# Editing an antibody Fv against ribosomal protein bS6

A lone tryptophan sits on a strand of the bacterial small ribosomal subunit protein bS6, in a site made of exposed backbone and a charged neighbouring helix. That site is the target of this antibody Fv. All structures and binding effects described here are computed predictions, not measurements.

Target sequence: MANSKLYELVILFNPNAEEEKIDALMKRIHDLISKSSGELLKSDNWGKKRLAYTIDDLREAIYIYDEFRLPTSVVAEVDRILKISEIVIRHMIVKKPDVLQKAALSAEKEDNQSKEGETDSNEQVQ

Starting Fv: VH: QVQLQQSGTELVMPGASVKMSCKASGYDFKYNNMHWVKQRPGQGLEWIGSIFVESGRTSHNEKFKGKATLTVDESSSTAYMQLSSLTSEDSAVYFCSRQIRYYPGFLYWGQGTSVTVSS VL: DIVLTQSPAILSVSPGERVSFSCRASQNINDNLHWYQQRTNESPRLIIKYASELESGIPSRFSGSGSGTDFTLSINSVESEDIADYYCQQLNRGRMTFGGGTKLELK

Structure prediction before any mutation:
Amino acid sequence: MANSKLYELVILFNPNAEEEKIDALMKRIHDLISKSSGELLKSDNWGKKRLAYTIDDLREAIYIYDEFRLPTSVVAEVDRILKISEIVIRHMIVKKPDVLQKAALSAEKEDNQSKEGETDSNEQVQ
Amino acid sequence: QVQLQQSGTELVMPGASVKMSCKASGYDFKYNNMHWVKQRPGQGLEWIGSIFVESGRTSHNEKFKGKATLTVDESSSTAYMQLSSLTSEDSAVYFCSRQIRYYPGFLYWGQGTSVTVSS
Amino acid sequence: DIVLTQSPAILSVSPGERVSFSCRASQNINDNLHWYQQRTNESPRLIIKYASELESGIPSRFSGSGSGTDFTLSINSVESEDIADYYCQQLNRGRMTFGGGTKLELK
């Protein structure tokens, strides 16, 4: 079993991209994580944000934030998929420290109370 | 297509707890956040919190920490909210709403669950 | 958290008149401001996204403007079906906030 690590992913989408294409790409990434013995922990739309400078004549992008566990060997495929996508302006994958990964695993049956998520404990019983 | 069907009206006594449900259909339930919103009679909308279905990770409005407990059952595509230690202030309509992952607005809402706490 | 302040609390207008709703954010949120309509005994309905983008199926008499901290929803010719409460909303890192609402009524 490959070592699963905790990652953050920020994706900057072309704000003019078709919603269906954004949804399809996100589903493709999420399905890859799920079937590769990973776990998608969080997926948030951060909205439109102004770019510090123009990229491809764009002044803003739609930001999506994912947090997930994934074997490091599979992260390269996530990176490749995002690199070849025409609707992705930029993306960043950042590996989180092992301490945070241990804390997240210990709290899996309860809410994650880390400062990063401000997430409350939650009993998932089903 | 996309539907959020909430459980029926609740009439409860002060100090009790109530658990309501929101059954989702027509989309990939596990890859989405479900949000809960409170509306007292004649008053505005107030965010309670959210849960990411796959991980069970929650976020709460500080006002509702300790009051509202959010859970999900992925196998039945159902989100739950339990309200504890009920008072007359908890009498309200409670909505669930799906956050679409590429879209910041809340297009899909449940019909609401009315809770009345008898005094 | 970001605070959204709507004014006025109540707008009274005659049919066919133009009306404007105000929403002010406590800090710069760019155009990440969304508007909802809620008729009596109904769930909220998204009408404007990203401050100015009309949601599919919403009549063209609705429009939105603004960015940063000051936002406006407008109805250029009020109809009886527009009688409702109106809310602005923003989402920041998964945390939702609403304005206090503005009630639209006919004179």
């Amino acid at each position: 079993m490959a070592n699963s690590k905790l990652y953050e992913l920020v994706i900057l989408f072309n704000p003019n991209a078709e919603e269906e294409k954004i949804d399809a790409l996100m589903k493709r990434i999420h399905d890859l994580i799920s079937k590769s013995s990973g776990e998608l922990l969080k997926s948030d739309n951060w909205g439109k944000k102004r770019l510090a400078y123009t990229i491809d004549d764009l002044r803003e992008a739609i930001y999506i934030y994912d947090e997930f566990r994934l074997p490091t060997s599979v992260v390269a495929e996530v990176d490749r998929i995002l690199k070849i996508s025409e609707i992705v302006i930029r993306h960043m994958i950042v590996k989180k420290p092992d301490v945070l990964q241990k804390a997240a695993l210990s709290a899996e049956k309860e809410d994650n109370q880390s400062k990063e998520g401000e997430t409350d404990s939650n009993e998932q019983v089903q | 297509q996309v539907q959020l069907q909430q459980s029926g009206t609740e009439l409860v006594m002060p100090g009790a707890s109530v658990k309501m449900s929101c059954k989702a259909s027509g989309y990939d339930f596990k890859y989405n956040n479900m949000h809960w919103v409170k509306q007292r009679p004649g008053q505005g909308l107030e965010w309670i919190g959210s849960i990411f279905v796959e991980s069970g990770r929650t976020s709460h409005n500080e006002k509702f920490k300790g009051k509202a407990t959010l859970t999900v059952d992925e196998s039945s595509s159902t989100a739950y909210m339990q309200l504890s230690s009920l008072t007359s202030e908890d009498s309200a309509v409670y909505f669930c709403s799906r956050q679409i992952r590429y879209y910041p607005g809340f297009l899909y809402w449940g019909q609401g669950t009315s809770v009345t706490v008898s005094s | 958290d970001i605070v959204l302040t709507q004014s006025p609390a109540i707008l009274s207008v005659s049919p066919g008149e133009r009306v404007s709703f105000s929403c002010r954010a406590s800090q710069n949120i760019n155009d990440n401001l969304h508007w909802y309509q809620q008729r009596t005994n109904e769930s909220p309905r998204l009408i404007i996204k990203y401050a100015s983008e009309l949601e599919s199926g919403i009549p063209s008499r609705f429009s939105g403007s603004g960015s940063g901290t000051d936002f406006t929803l407008s109805i250029n010719s009020v109809e009886s079906e527009d009688i409702a409460d109106y809310y602005c909303q923003q989402l920041n890192r998964g945390r939702m906030t609403f304005g206090g609402g503005t009630k639209l009524e006919l004179k």

Binder residues carry HC or LC for the heavy or light chain, and unprefixed residues are the target's. Numbering is sequential along each chain.

## HC F52Y and HC S59M

The predicted binding call for this pair is a large loss, so the starting design remains the incumbent. HC F52, in CDR-H2, lies along L40, L41, K42 and S43, while HC S59 only grazes G117 and E118. The variant has no reliable pose. An extra hydroxyl may crowd the ring against the strand, but the methionine could also be responsible.

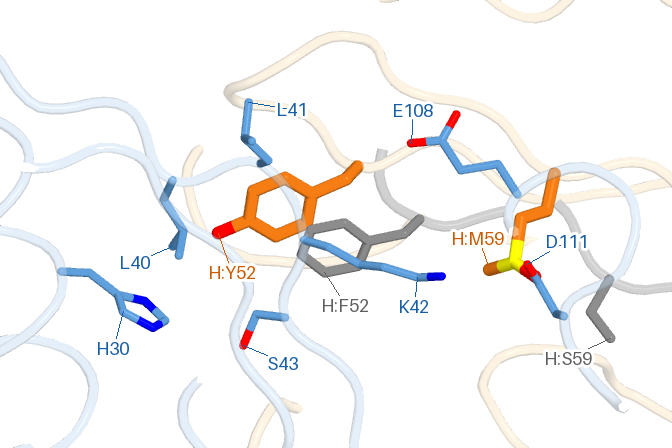
HC F52Y and HC S59M are shown with L40 through S43, with old side chains gray, new ones orange and target residues blue. Each close-up shows one of several predicted models, with close polar atoms joined by dashes; only those that persist from model to model count as bonds in the text.

## HC E54Q and HC Y102D

With these edits, the modelled hold on the target loosens sharply, and both are dropped. In the incumbent, HC E54 rests on L40. HC Y102, in CDR-H3, lies against E19, I22 and D23 and hydrogen-bonds through its backbone to N45. The variant cannot be placed with confidence, though a carboxylate beside two acids is a plausible liability.

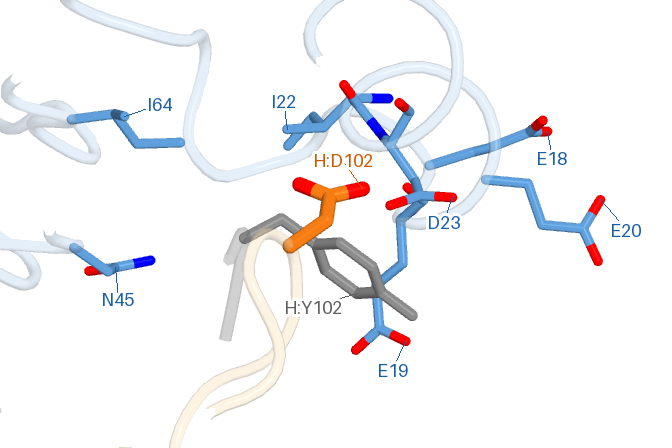
HC Y102D is laid onto the incumbent's pose near E19, I22, D23 and N45.

## HC T58I, HC R101S and LC R93K

Given these edits, the model expects greatly diminished binding, and the incumbent stands. HC R101 pairs with D23 and leans on M26 and K27, LC R93 in CDR-L3 covers the tryptophan, W46, and HC T58 is peripheral. Without a trustworthy pose for the variant, we cannot divide the blame.

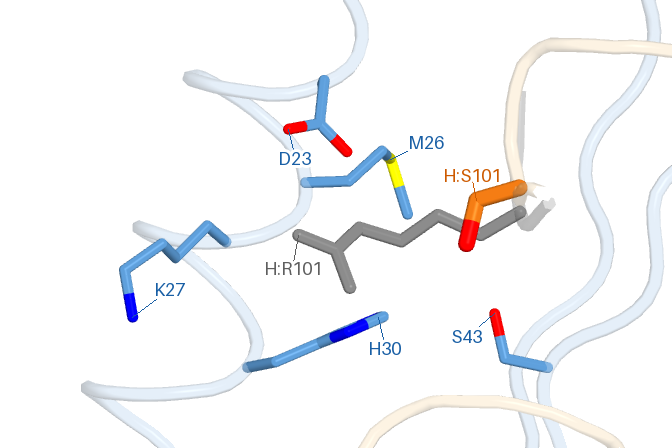
HC R101S is superposed on the incumbent's pose beside D23, M26 and K27.

## HC R57Y, HC Y103S and HC P104Q

Our calculations indicate that this trio favors complex formation, making it the new incumbent. HC Y57 settles against K42, giving up the arginine's salt bridge to E67 and contact with T119. HC S103 loses the tyrosine's contact with E19. Where HC P104 merely brushes N45, glutamine hydrogen-bonds to its backbone and lies against G47.

The pose moves, bringing HC Y31 onto L40 and breaking the bond from HC N33 to D44. The new grip on the strand may outweigh those losses, although no edit is isolated.

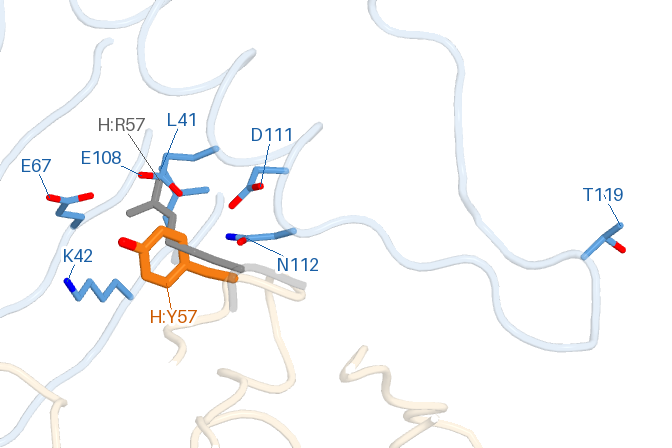
HC R57Y is shown with K42, E67 and T119.

## HC Y102S and LC D31S

When this pair is modelled, the complex is strongly destabilized, so the incumbent is retained. There, HC Y102 contacts I22 and D23 and keeps its backbone bond to N45, while LC D31 in CDR-L1 sits near the like-charged E60. Removing that repulsion looks helpful on paper, but the variant yields no dependable pose, and the contacts leave the loss unexplained.

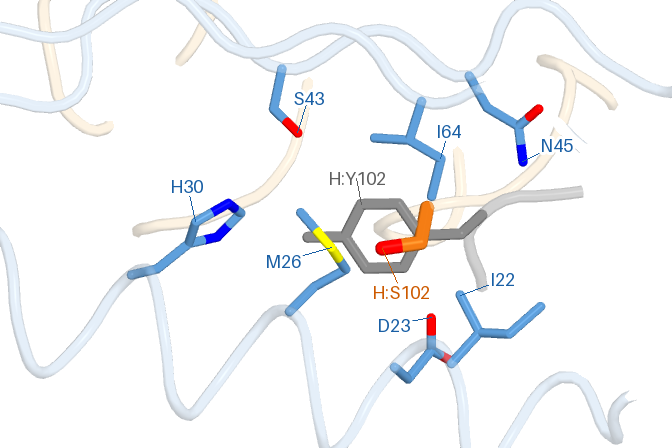
HC Y102S is shown with I22, D23 and N45.

## HC R101T and HC Y102S

This variant is predicted to bind more tightly, and both edits go forward. By now HC R101 has no consistent partner, whereas threonine meets M26 and I64 and bonds through its backbone to N45. HC S102 fits against E19 and I22, hydrogen-bonding to D23 through both backbone and hydroxyl.

The same serine appears in the preceding loss, so its companion edit matters. Two short side chains may let the loop seat more closely between helix and strand.

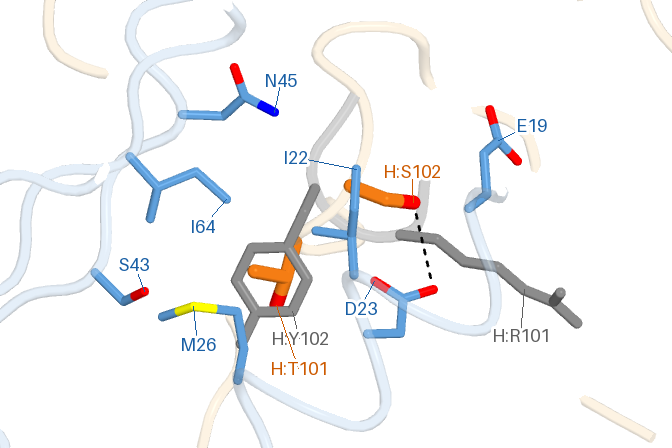
HC R101T and HC Y102S appear among E19, I22, D23, M26, N45 and I64.

## HC K30R and HC E54S

The computed call here is a gain in binding, and the variant becomes the incumbent. In CDR-H1, HC R30 trades the lysine's hydrogen bond to S34 for a salt bridge with D31, despite approaching the positive K27. HC S54 replaces the glutamate's packing against L40 with a bond to its backbone. Either new interaction could help, as could the accompanying change in pose.

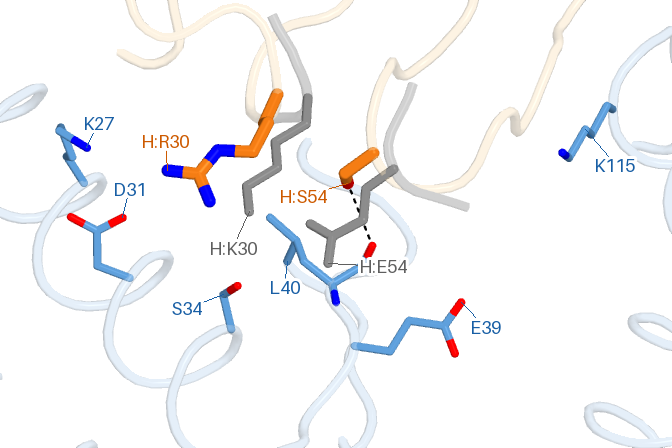
HC K30R and HC E54S are shown with K27, D31, S34 and L40.

## HC T58I and LC N32S

With this pair, the predicted hold loosens, and neither edit is kept. HC position 58 is marginal with either side chain. LC S32 preserves the asparagine's bond to the K48 backbone but loses its packing against G47 and K48. As the Fv shifts, HC Y31 stops packing against D31, as does HC Y57 against K42. The looser fit probably accounts for the cost.

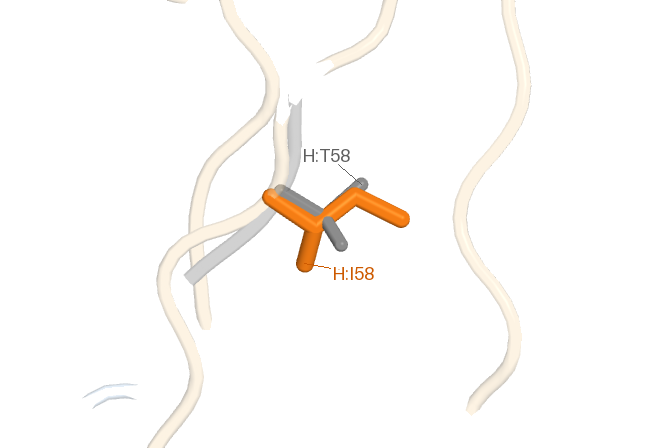
HC T58I is shown with the old binder laid onto the new pose and no target residue near enough to draw.

## HC S54L, HC G56Q and HC Q104S

The model expects much weaker binding from these edits, leaving the incumbent in place. HC L54 touches L40 but lacks the serine's bond to its backbone. HC Q56 finds no regular partner where glycine grazes K115. HC S104 loses the bond to the N45 backbone and scarcely reaches G47, and the altered pose also breaks a bond from HC S103 to E19. Losing anchors on the strand is a likely cause.

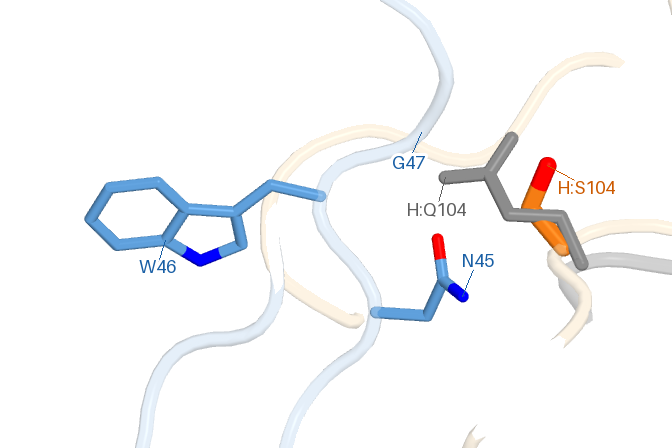
HC Q104S is shown beside N45, W46 and G47.

## HC S55Y, HC G56S and LC N32D

Modelling these edits severely destabilizes the complex, and they are discarded. In the incumbent, HC S55 bonds to the L41 backbone, LC N32 bonds to the K48 backbone, and HC G56 skirts K115. No convincing pose emerges. Tyrosine may be too bulky so near the strand, though losing glycine's flexibility or adding a charge could also hurt.

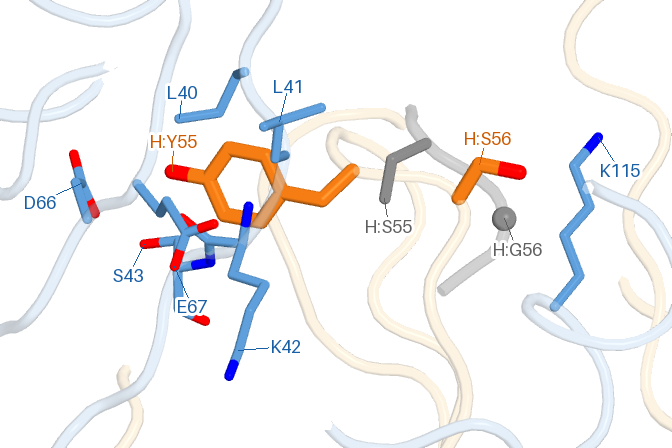
HC S55Y and HC G56S are overlaid on the incumbent's pose near L41, K42 and K115.

## HC S103K and LC N30H

This variant is predicted to bind more loosely, so the incumbent stays. HC K103 turns the serine's hydrogen bond to E19 into a salt bridge with added packing. LC H30 reaches K48 and bonds to E60, where asparagine hardly engages the target. The pose adjusts, and HC Q104 gains a bond to the W46 backbone. These apparently favorable contacts do not explain the loss.

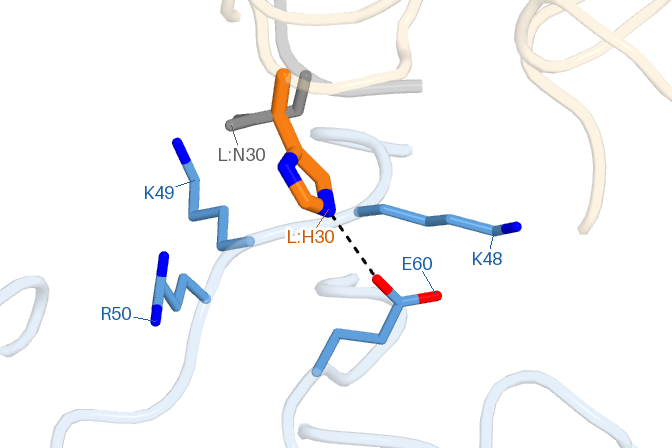
LC N30H is shown with K48, K49, R50 and E60.

## HC Y57H and HC Q99M

The predicted call for this pair is a loss, and it is set aside. Histidine only skims K42, which HC Y57 packs against. HC M99 lacks even the glutamine's slight contact with N45, and the repositioned Fv loses the bond from HC S103 to E19. The smaller ring may cover the lysine less well.

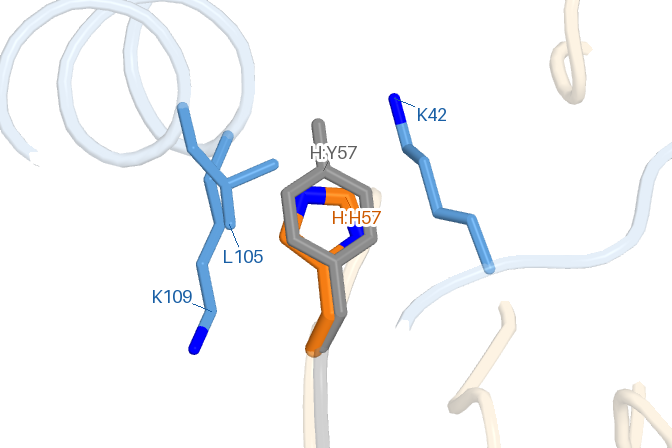
HC Y57H appears with K42, L105 and K109, the old binder laid onto the new pose.

## HC T101I and HC Q104K

With these edits, the computed hold slackens greatly, and the incumbent is unchanged. HC I101 retains the threonine's contacts with M26, I64 and N45. HC K104, however, loses the bond to the N45 backbone and the fit against G47, while a shift puts LC E53 near the like-charged E19. Suspicion falls on the lysine, although it is not tested alone.

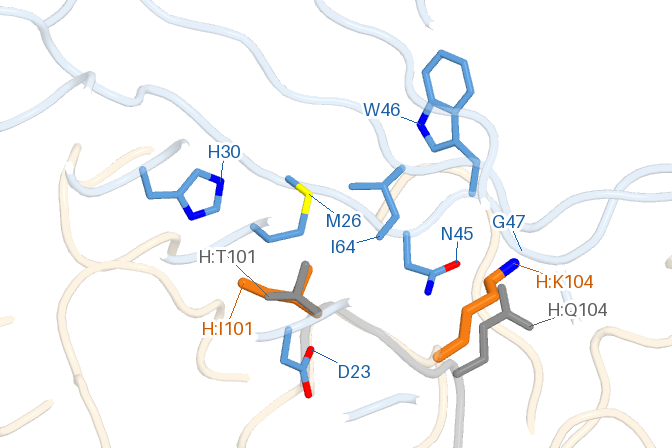
HC T101I and HC Q104K are shown with M26, N45, G47 and I64.

## HC Y31L and LC E53G

Given this pair, the model expects diminished binding, and neither edit goes forward. HC Y31 lies against H30, D31 and L40 and hydrogen-bonds to D31, but leucine, in a shifted pose, keeps only H30. In CDR-L2, LC E53G removes a salt bridge to K48. Either loss could matter.

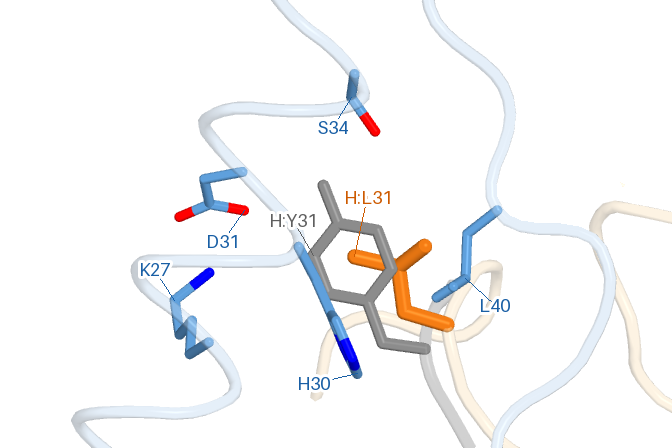
HC Y31L is shown with H30, D31 and L40.

## What bS6 wants from a binder

The best design carries HC K30R, HC E54S, HC R57Y, HC R101T, HC Y102S, HC Y103S and HC P104Q. It is predicted to bind far better than the start, with a confidently modelled interface.

Final Fv: VH: QVQLQQSGTELVMPGASVKMSCKASGYDFRYNNMHWVKQRPGQGLEWIGSIFVSSGYTSHNEKFKGKATLTVDESSSTAYMQLSSLTSEDSAVYFCSRQITSSQGFLYWGQGTSVTVSS VL: DIVLTQSPAILSVSPGERVSFSCRASQNINDNLHWYQQRTNESPRLIIKYASELESGIPSRFSGSGSGTDFTLSINSVESEDIADYYCQQLNRGRMTFGGGTKLELK

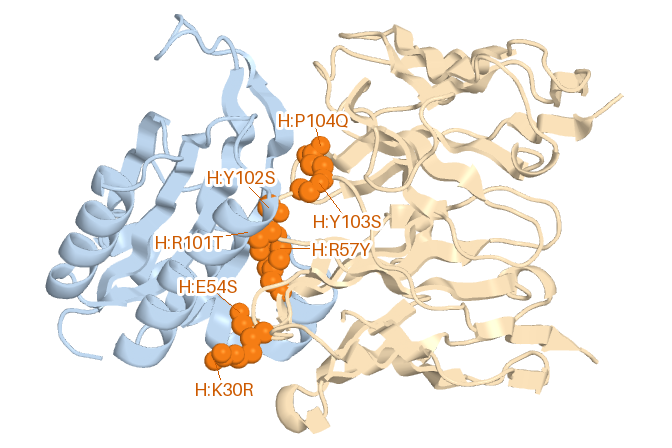
The whole final complex has the target in pale blue, the binder in pale orange and the changed side chains as orange spheres.

The predictions favor neutral polar side chains that bond to the strand's backbone: HC S54 to L40, HC S55 to L41, HC N33 to S43, HC Q104 to N45 and LC N32 to K48. Around them, the aromatic HC Y31, HC F52, HC Y57 and LC Y50 supply packing, and LC R93 covers W46.

Toward the helix, they favor small hydroxyl-bearing residues at HC 101 to 103. Complementary charges complete the site: HC D28 with K27, HC R30 with D31, LC K49 with E19 and LC E53 with K48.

They disfavor variants with an acid at HC 102, bulky replacements at HC 54 to 56, smaller side chains at HC 31 or HC 57, or substitutes for HC Q104 or LC N32. Because every edit comes with companions, these single-position preferences remain inferences.